The target is a putative pre-16S rRNA nuclease from a Planctomycetota bacterium.

Target sequence: MKGRVLGIDYGDKRIGLALTDPMRIIASPFRVIHRTELEADLDVLAEIIREEDVVELVMGEPRNTDGTVGPMVERVRRFAAKLVERCPLPLHWVDETYTSLEADQLLRQAHKDWRKRKAKIDMVAAQVILRSFLENS

Starting minibinder: SEERNKRKLKKILKKLKKILKELEKREESEETEDNIILAKIYIQNAEQIYEIPENLSESYFDEFYEMFKDIVELAEEFLNQ

The predicted pose of the binder on its target:
Amino acid sequence: MKGRVLGIDYGDKRIGLALTDPMRIIASPFRVIHRTELEADLDVLAEIIREEDVVELVMGEPRNTDGTVGPMVERVRRFAAKLVERCPLPLHWVDETYTSLEADQLLRQAHKDWRKRKAKIDMVAAQVILRSFLENS
Amino acid sequence: SEERNKRKLKKILKKLKKILKELEKREESEETEDNIILAKIYIQNAEQIYEIPENLSESYFDEFYEMFKDIVELAEEFLNQ
Repeated sequence: MKGRVLGIDYGDKRIGLALTDPMRIIASPFRVIHRTELEADLDVLAEIIREEDVVELVMGEPRNTDGTVGPMVERVRRFAAKLVERCPLPLHWVDETYTSLEADQLLRQAHKDWRKRKAKIDMVAAQVILRSFLENS
Repeated sequence: SEERNKRKLKKILKKLKKILKELEKREESEETEDNIILAKIYIQNAEQIYEIPENLSESYFDEFYEMFKDIVELAEEFLNQ
């Protein structure tokens, strides 16, 4: 049996969320968390995970276009570690390194542009991350 | 039932595709571009359900349908601005 997957686009000011249905047929933009402090952000995520019966997590790993690890990776990985400590679920990383150059550039550009915009955009960025996970599973 | 749900979803797809065409005619802006991306996401999601008869007959179809209706309504409101 499958179960809902939560896609997470981490950001310093906002966290974008997307959800699958229980059968993992579609991925939909879901919600944006306006960050305050780490423990409060984790409380909000833990409640969402419980309320939506989430059984797996997916996060995007920020990388430079040359595939190197950027300065934000430590913050993202630290946040992920705290999240899994709080909600011990499987967490998967979307590694966007080179499935095809054109597709990868489009996904990275849409993802990054959306993070720099309004809150609605962050949840769409999370959907792209979650969709990538479903397509490669 | 399956046939009714197929007709409902076909109507949603028709509306979403019309919305996408109208968005593509508008002057470029970040908000219009965002709505184009959202419309494409929901068209893809609706097509994945529409093409699989098992999904049309499942009890979870009503939740998908309500979600699609809400998205169509929001997009139509944006186009009327």

Every structure and every effect on binding here is a computed prediction, not a measurement.

Glu33Leu with Asn45Leu: a far worse binder than the start, by prediction. The binder's Glu33 forms a salt bridge with target Arg117, while Asn45 rests on target Ile26 and hydrogen-bonds to the backbone of Ala27. Leucine can make neither polar interaction, which may be why the variant finds no reliable pose.

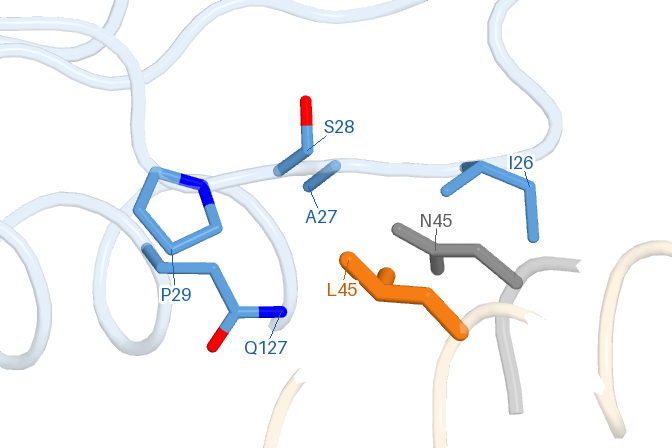
Asn45Leu near target Ile26 and Ala27, with the old side chain gray, the new one orange and target residues blue. The close-ups each come from a single predicted structure, whose polar contacts are dashed; only those that persist from model to model count as bonds in the text.

With Glu30Asp and Asn45Gln included, the binder is expected to fall far short of the start. Glu30 only grazes target Arg117, whereas Asn45 holds the backbone bond to Ala27. Both substitutions keep the chemistry and alter only reach, yet the placement becomes too uncertain to show why.

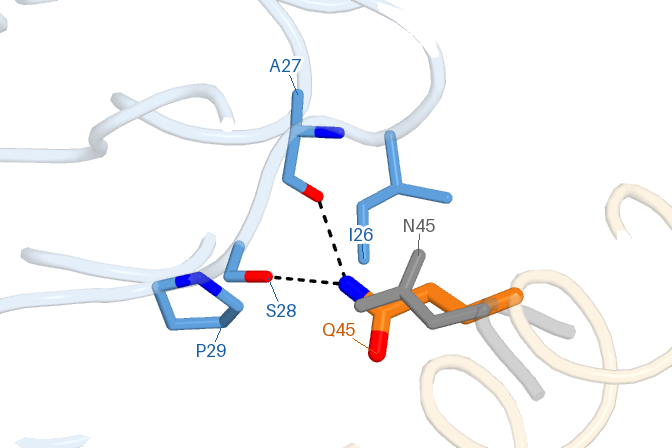
Asn45Gln near target Ile26 and Ala27.

One would expect a variant with Asp34Tyr, Ile37Asp and Gln48Trp to bind much more weakly. It gives up Asp34's salt bridge with target Arg117, puts a charge where Ile37 brushes target Val124, and adds bulk near target Ile25, Ile26 and Arg131. No convincing complex emerges, and any of these could be responsible.

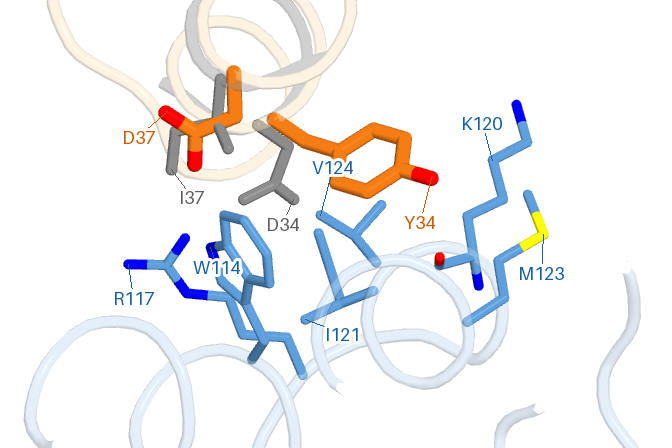
Asp34Tyr and Ile37Asp, overlaid on the earlier pose, near target Arg117 and Val124.

Following Ile41Tyr and Phe64Arg, the modelled complex is far less stable. Ile41 sits against target Pro29 and Gln127, and Phe64 against Asp21 and Ile26. Larger polar or charged groups plausibly disrupt this packing, though the pose is too doubtful to tell.

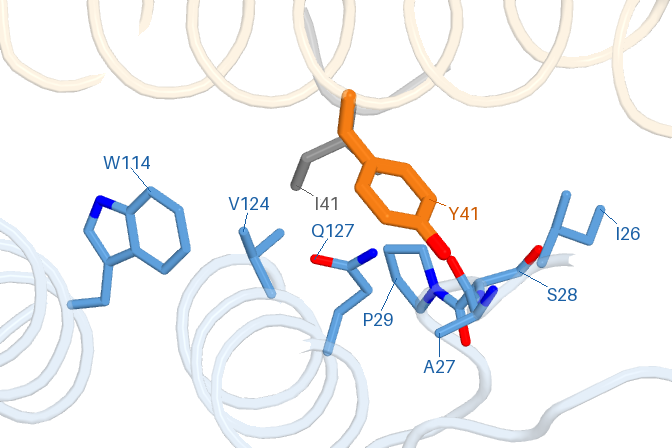
Ile41Tyr, overlaid on the earlier pose, near target Pro29 and Gln127.

Ile41Thr with Asn55Glu: probably a far worse binder. The binder's loop residue Asn55 has no lasting target contact, so suspicion falls on position 41, where threonine offers target Pro29 less nonpolar surface. The variant cannot be placed with confidence.

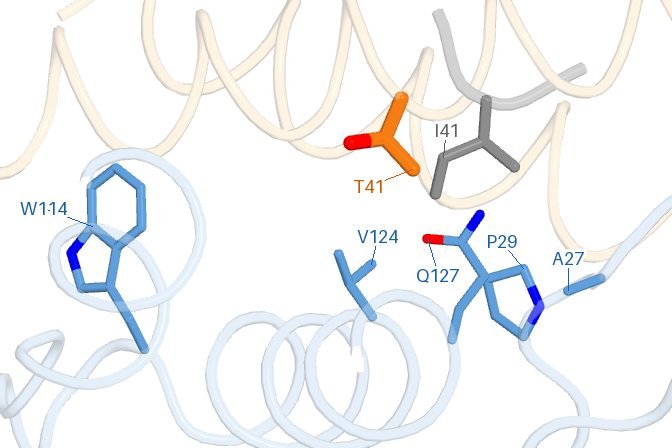
Ile41Thr near target Pro29 and Gln127.

With Gln44Glu and Tyr60Leu, the binder is predicted to outbind the start. Gln44 hardly reaches target Arg131, but glutamate forms a salt bridge with it, despite the like charge of target Glu102 nearby. Leu60 keeps tyrosine's contact with target Met23 and adds Asp21. Elsewhere, Asn35 gains a hydrogen bond to target Lys120, and Ile37 and Leu38 meet Leu106 and Pro29, respectively. Either substitution could help, and both carry forward in what is now the current lead.

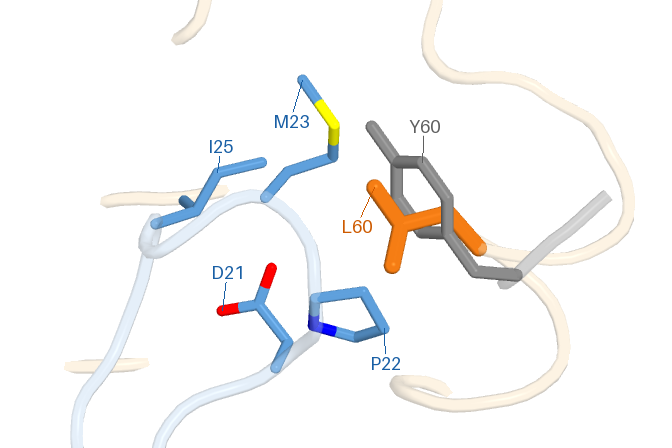
Tyr60Leu near target Asp21 and Met23.

One would expect Glu30Asp, Glu31Asp and Glu63Ile to bind much more weakly than the current lead. Position 30 goes from skimming target Lys116 to sitting near Asp113, a like charge, and Ile63 forfeits the salt bridge to target Arg4. Position 31 stays clear of the target. Poorer charge pairing is a likely cost, along with Phe64's lost contact with target Ile25.

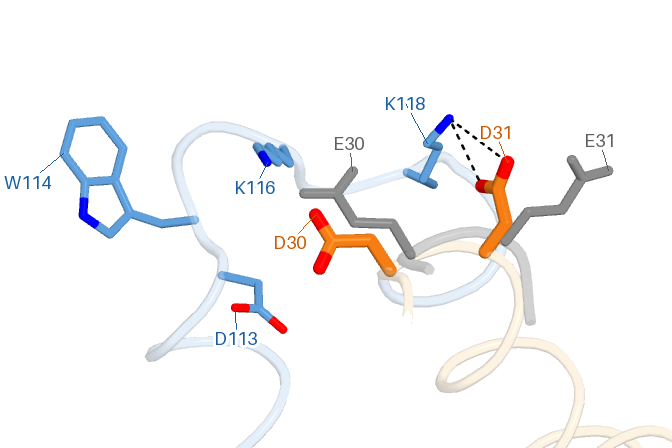
Glu30Asp and Glu31Asp near target Asp113 and Lys116.

Following Glu31Asp, Tyr42Phe and Glu63Ile, the predicted complex is much less stable. The Arg4 salt bridge is again impossible, and the binder's ring against target Pro29 loses its hydroxyl. With no dependable pose, their shares of the damage are unclear.

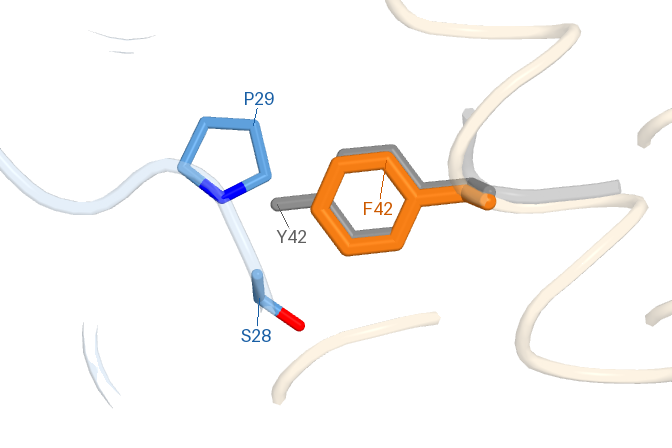
Tyr42Phe near target Ser28 and Pro29.

Glu31Asp with Ile49Val: a better binder, by prediction. Asp31 still makes no steady contact, and the smaller Val49 still rests on target Ile26. Binder Lys40 gains a hydrogen bond to Gln109, Tyr42 reaches Ser28 and Phe68 reaches Ile26, while several contacts lapse, including Asn35's bond to Lys120. The contacts offer no clear explanation. Both substitutions join the current lead.

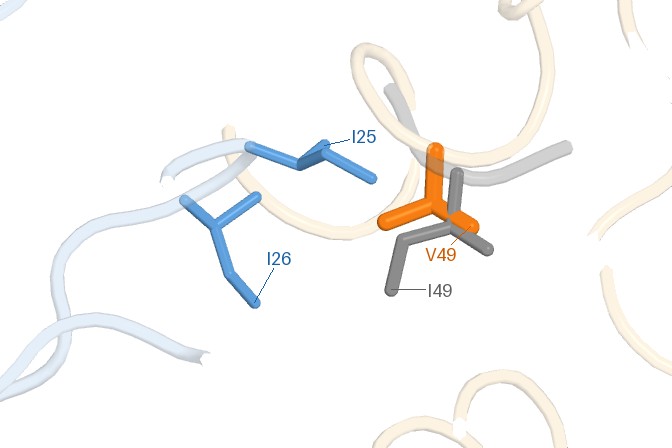
Ile49Val near target Ile25 and Ile26.

As long as Glu30Asp and Leu60Met are included, the binder is expected to underperform the current lead. Position 30 moves from target Lys118 to Arg117, hydrogen-bonding through its own backbone. Met60 keeps target Met23 but loses Asp21. Losses elsewhere may matter more: Leu38 leaves target Pro29, Val49 leaves Ile26, and the Glu63 salt bridge with Arg4 breaks.

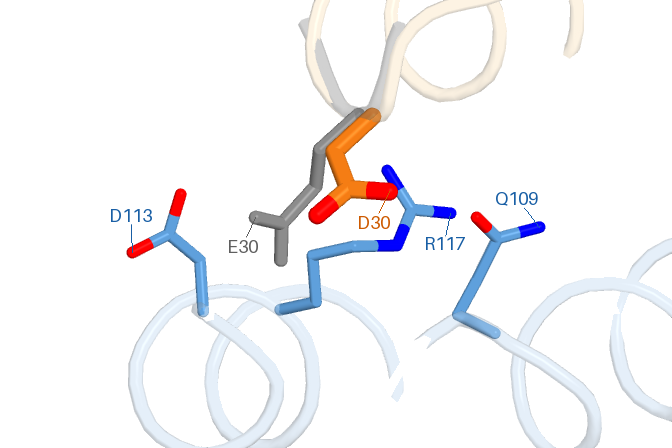
Glu30Asp near target Arg117, with the old binder overlaid on the new pose.

One would expect the Leu38Met and Lys40Leu variant to bind more weakly. Met38 still meets target Pro29, and Leu40 still lies against Leu106 and Gln109, but cannot hydrogen-bond to the latter. Binder Ile37 and Ile41 both lose target Val124, suggesting a looser fit along the binder's second helix.

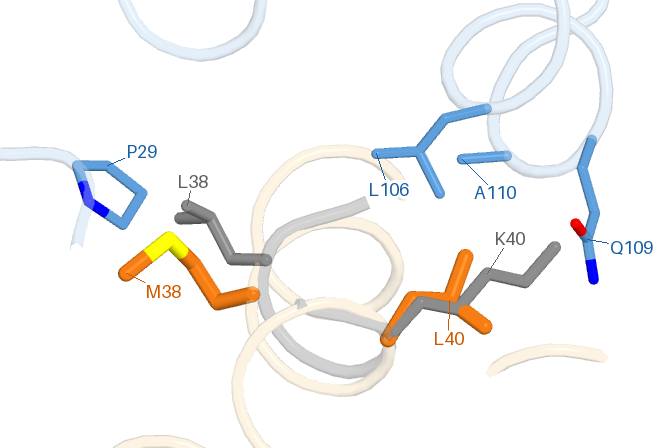
Lys40Leu and Leu38Met near target Pro29, Leu106 and Gln109.

Following Ile37Phe and Leu60Val, the computed complex is far less stable. Ile37 nestles among target Leu107, Ala110 and Val124, where a ring may be too bulky, and valine has less reach toward target Asp21 and Met23. No trustworthy pose is available to check either idea.

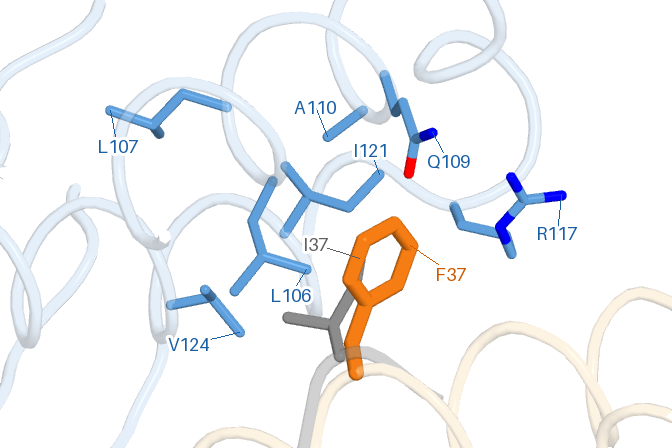
Ile37Phe near target Leu107, Ala110 and Val124.

Ile41Tyr with Tyr42Arg: probably a far worse binder. Ile41 fits among target Pro29, Val124 and Gln127, with Tyr42 alongside on Ser28 and Pro29. The variant has no well-defined position on the target. Since both tyrosine and threonine at 41 accompany large drops, the site seems to prefer isoleucine's size and nonpolar character.

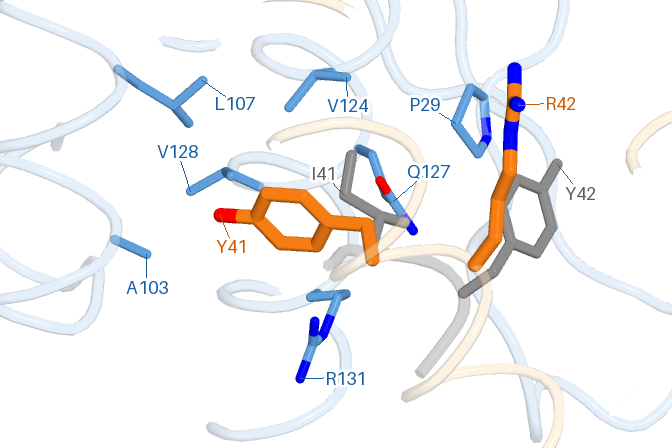
Ile41Tyr and Tyr42Arg near target Pro29, Val124 and Gln127.

With Glu54Pro, Leu60Glu and Phe64Leu, the binder is predicted to outbind the current lead. Glu54 has no steady partner, but proline settles on target Ile25, and nearby Leu56 gains Met23 and Ile25. Glu60 keeps only Met23, while Leu64 preserves phenylalanine's contacts with Asp21, Ile25 and Ile26. Asn35 regains its bond to target Lys120 as Lys40 loses Gln109. The binder's loop now covers a hydrophobic patch, a plausible source of the gain, though no substitution is isolated. All three enter the current lead.

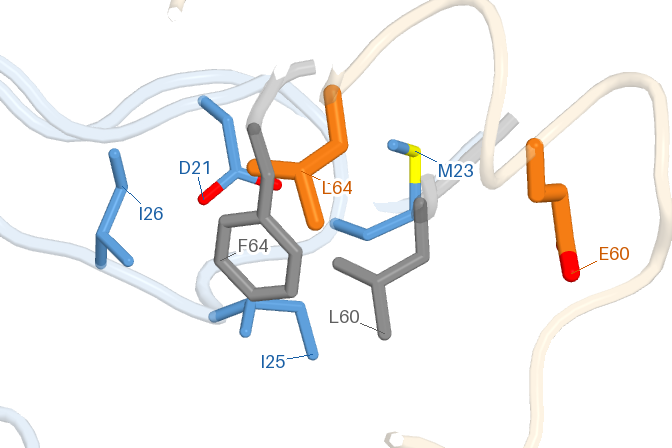
Phe64Leu and Leu60Glu near target Asp21, Met23, Ile25 and Ile26, with the old binder overlaid on the new pose.

One would expect Leu38Ser, Tyr42Phe and Asn45Gln to weaken binding greatly. Phe42 keeps target Pro29 and adds Ser28, and Gln45 retains both Ile26 and the Ala27 backbone bond. Serine, however, makes only glancing contacts where Leu38 packs against target Pro29, Lys120 and Met123. Ile41 also loses Pro29 and Val124, so thinner central packing is the likeliest cause.

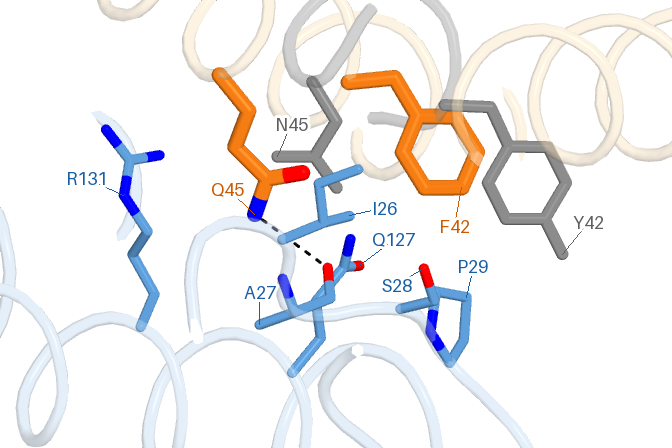
Asn45Gln and Tyr42Phe near target Ile26, Ala27, Ser28 and Pro29.

Following Glu33Phe, Met67Thr and Phe78Gln, the modelled complex is about equally stable. Glu33 scarcely touches target His111, whereas phenylalanine lies against Ala110, His111, Trp114 and Arg117. Thr67 keeps target Asp21 but loses Thr20 and Ile26, and Gln78 drops a faint contact with Lys120. Gains and losses may cancel, and the current lead stands.

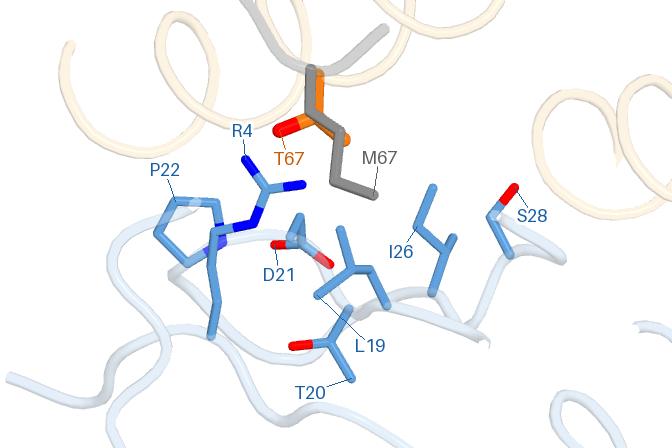
Met67Thr near target Thr20, Asp21 and Ile26.

Glu33Tyr, Asp34Glu and Glu60Tyr: a far worse binder, by prediction. Tyr33 only brushes target Leu106 and Leu107, and Glu34 keeps Lys120 but loses aspartate's hydrogen bond to His111. Tyr60 adds packing and hydrogen bonds across target Asp21 to Met23. Yet the binder shifts, parting Ile37 from Ala110, Tyr42 from Pro29 and Leu56 from Ile25, which apparently outweighs the local gains.

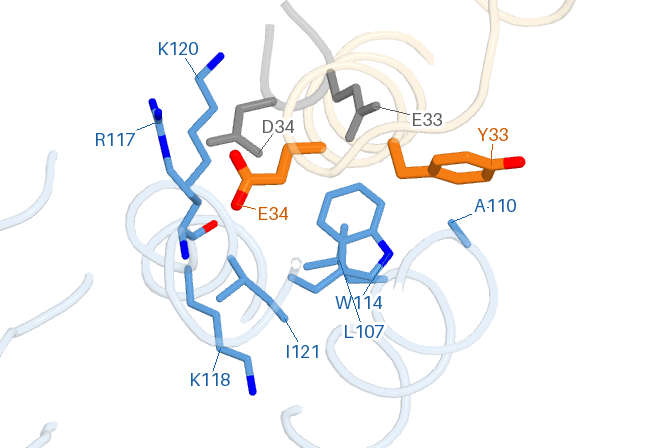
Asp34Glu and Glu33Tyr near target Leu107 and Lys120.

With Glu30Asp, Asn35Met and Glu63Ile, the binder is expected to trail the current lead badly. Asp30 trades target Lys118 for a salt bridge with Arg117, and Ile63 extends its packing from target Met23 to Met1 and Pro22. But Met35 loses the hydrogen bond to Lys120, and binder Leu38, Ile41 and Tyr42 lose Met123, Val124 and Pro29, respectively. New peripheral contacts seem not to repay losses at the center.

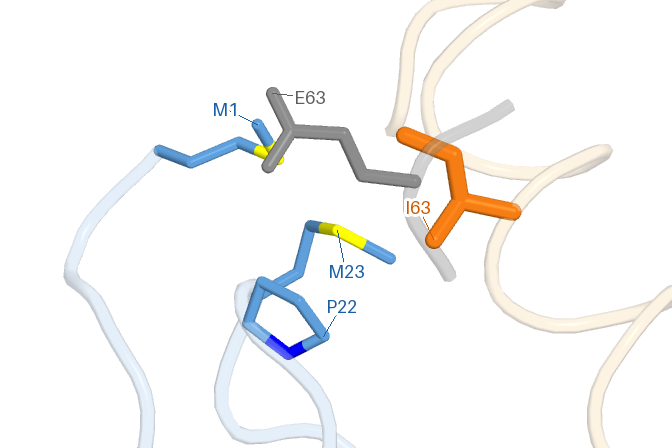
Glu63Ile near target Met1, Pro22 and Met23.

The best design overall carries Glu31Asp, Gln44Glu, Ile49Val, Glu54Pro, Tyr60Glu and Phe64Leu. It has a confidently modelled interface and is predicted to bind far better than the start.

Final sequence: SEERNKRKLKKILKKLKKILKELEKREESEDTEDNIILAKIYIENAEQVYEIPPNLSESEFDELYEMFKDIVELAEEFLNQ

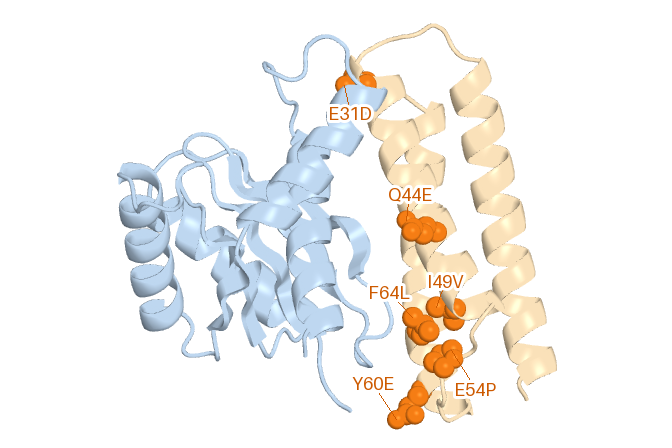
The final complex, with the target pale blue, the binder pale orange and side chains that differ from the start as orange spheres.

The predictions favor a binder that covers two largely hydrophobic areas. Around target Pro29, Ala110, Met123 and Val124, they favor medium-sized aliphatic side chains at binder positions 37, 38 and 41, with tyrosine at 42. Over target Met23, Ile25 and Ile26, they favor nonpolar cover from Pro54, Leu56, Leu64, Met67 and Phe68, flanked by Glu60 and Glu63 on Met23.

The favored polar anchors are binder Asn45 to the Ala27 backbone, Asp34 to His111 and Asn35 to Lys120. Glu44 arrives with a gain, but its salt bridge to Arg131 is not among the final contacts.

The predictions argue against rings or polar groups at 37 and 41, and against shrinking Leu38 to serine. Asp30, Ile63 and replacements of Asn45 appear only in variants predicted to be worse, though always alongside other substitutions. Above all, extra contacts at the rim look like a poor trade when they loosen the packing around target Pro29.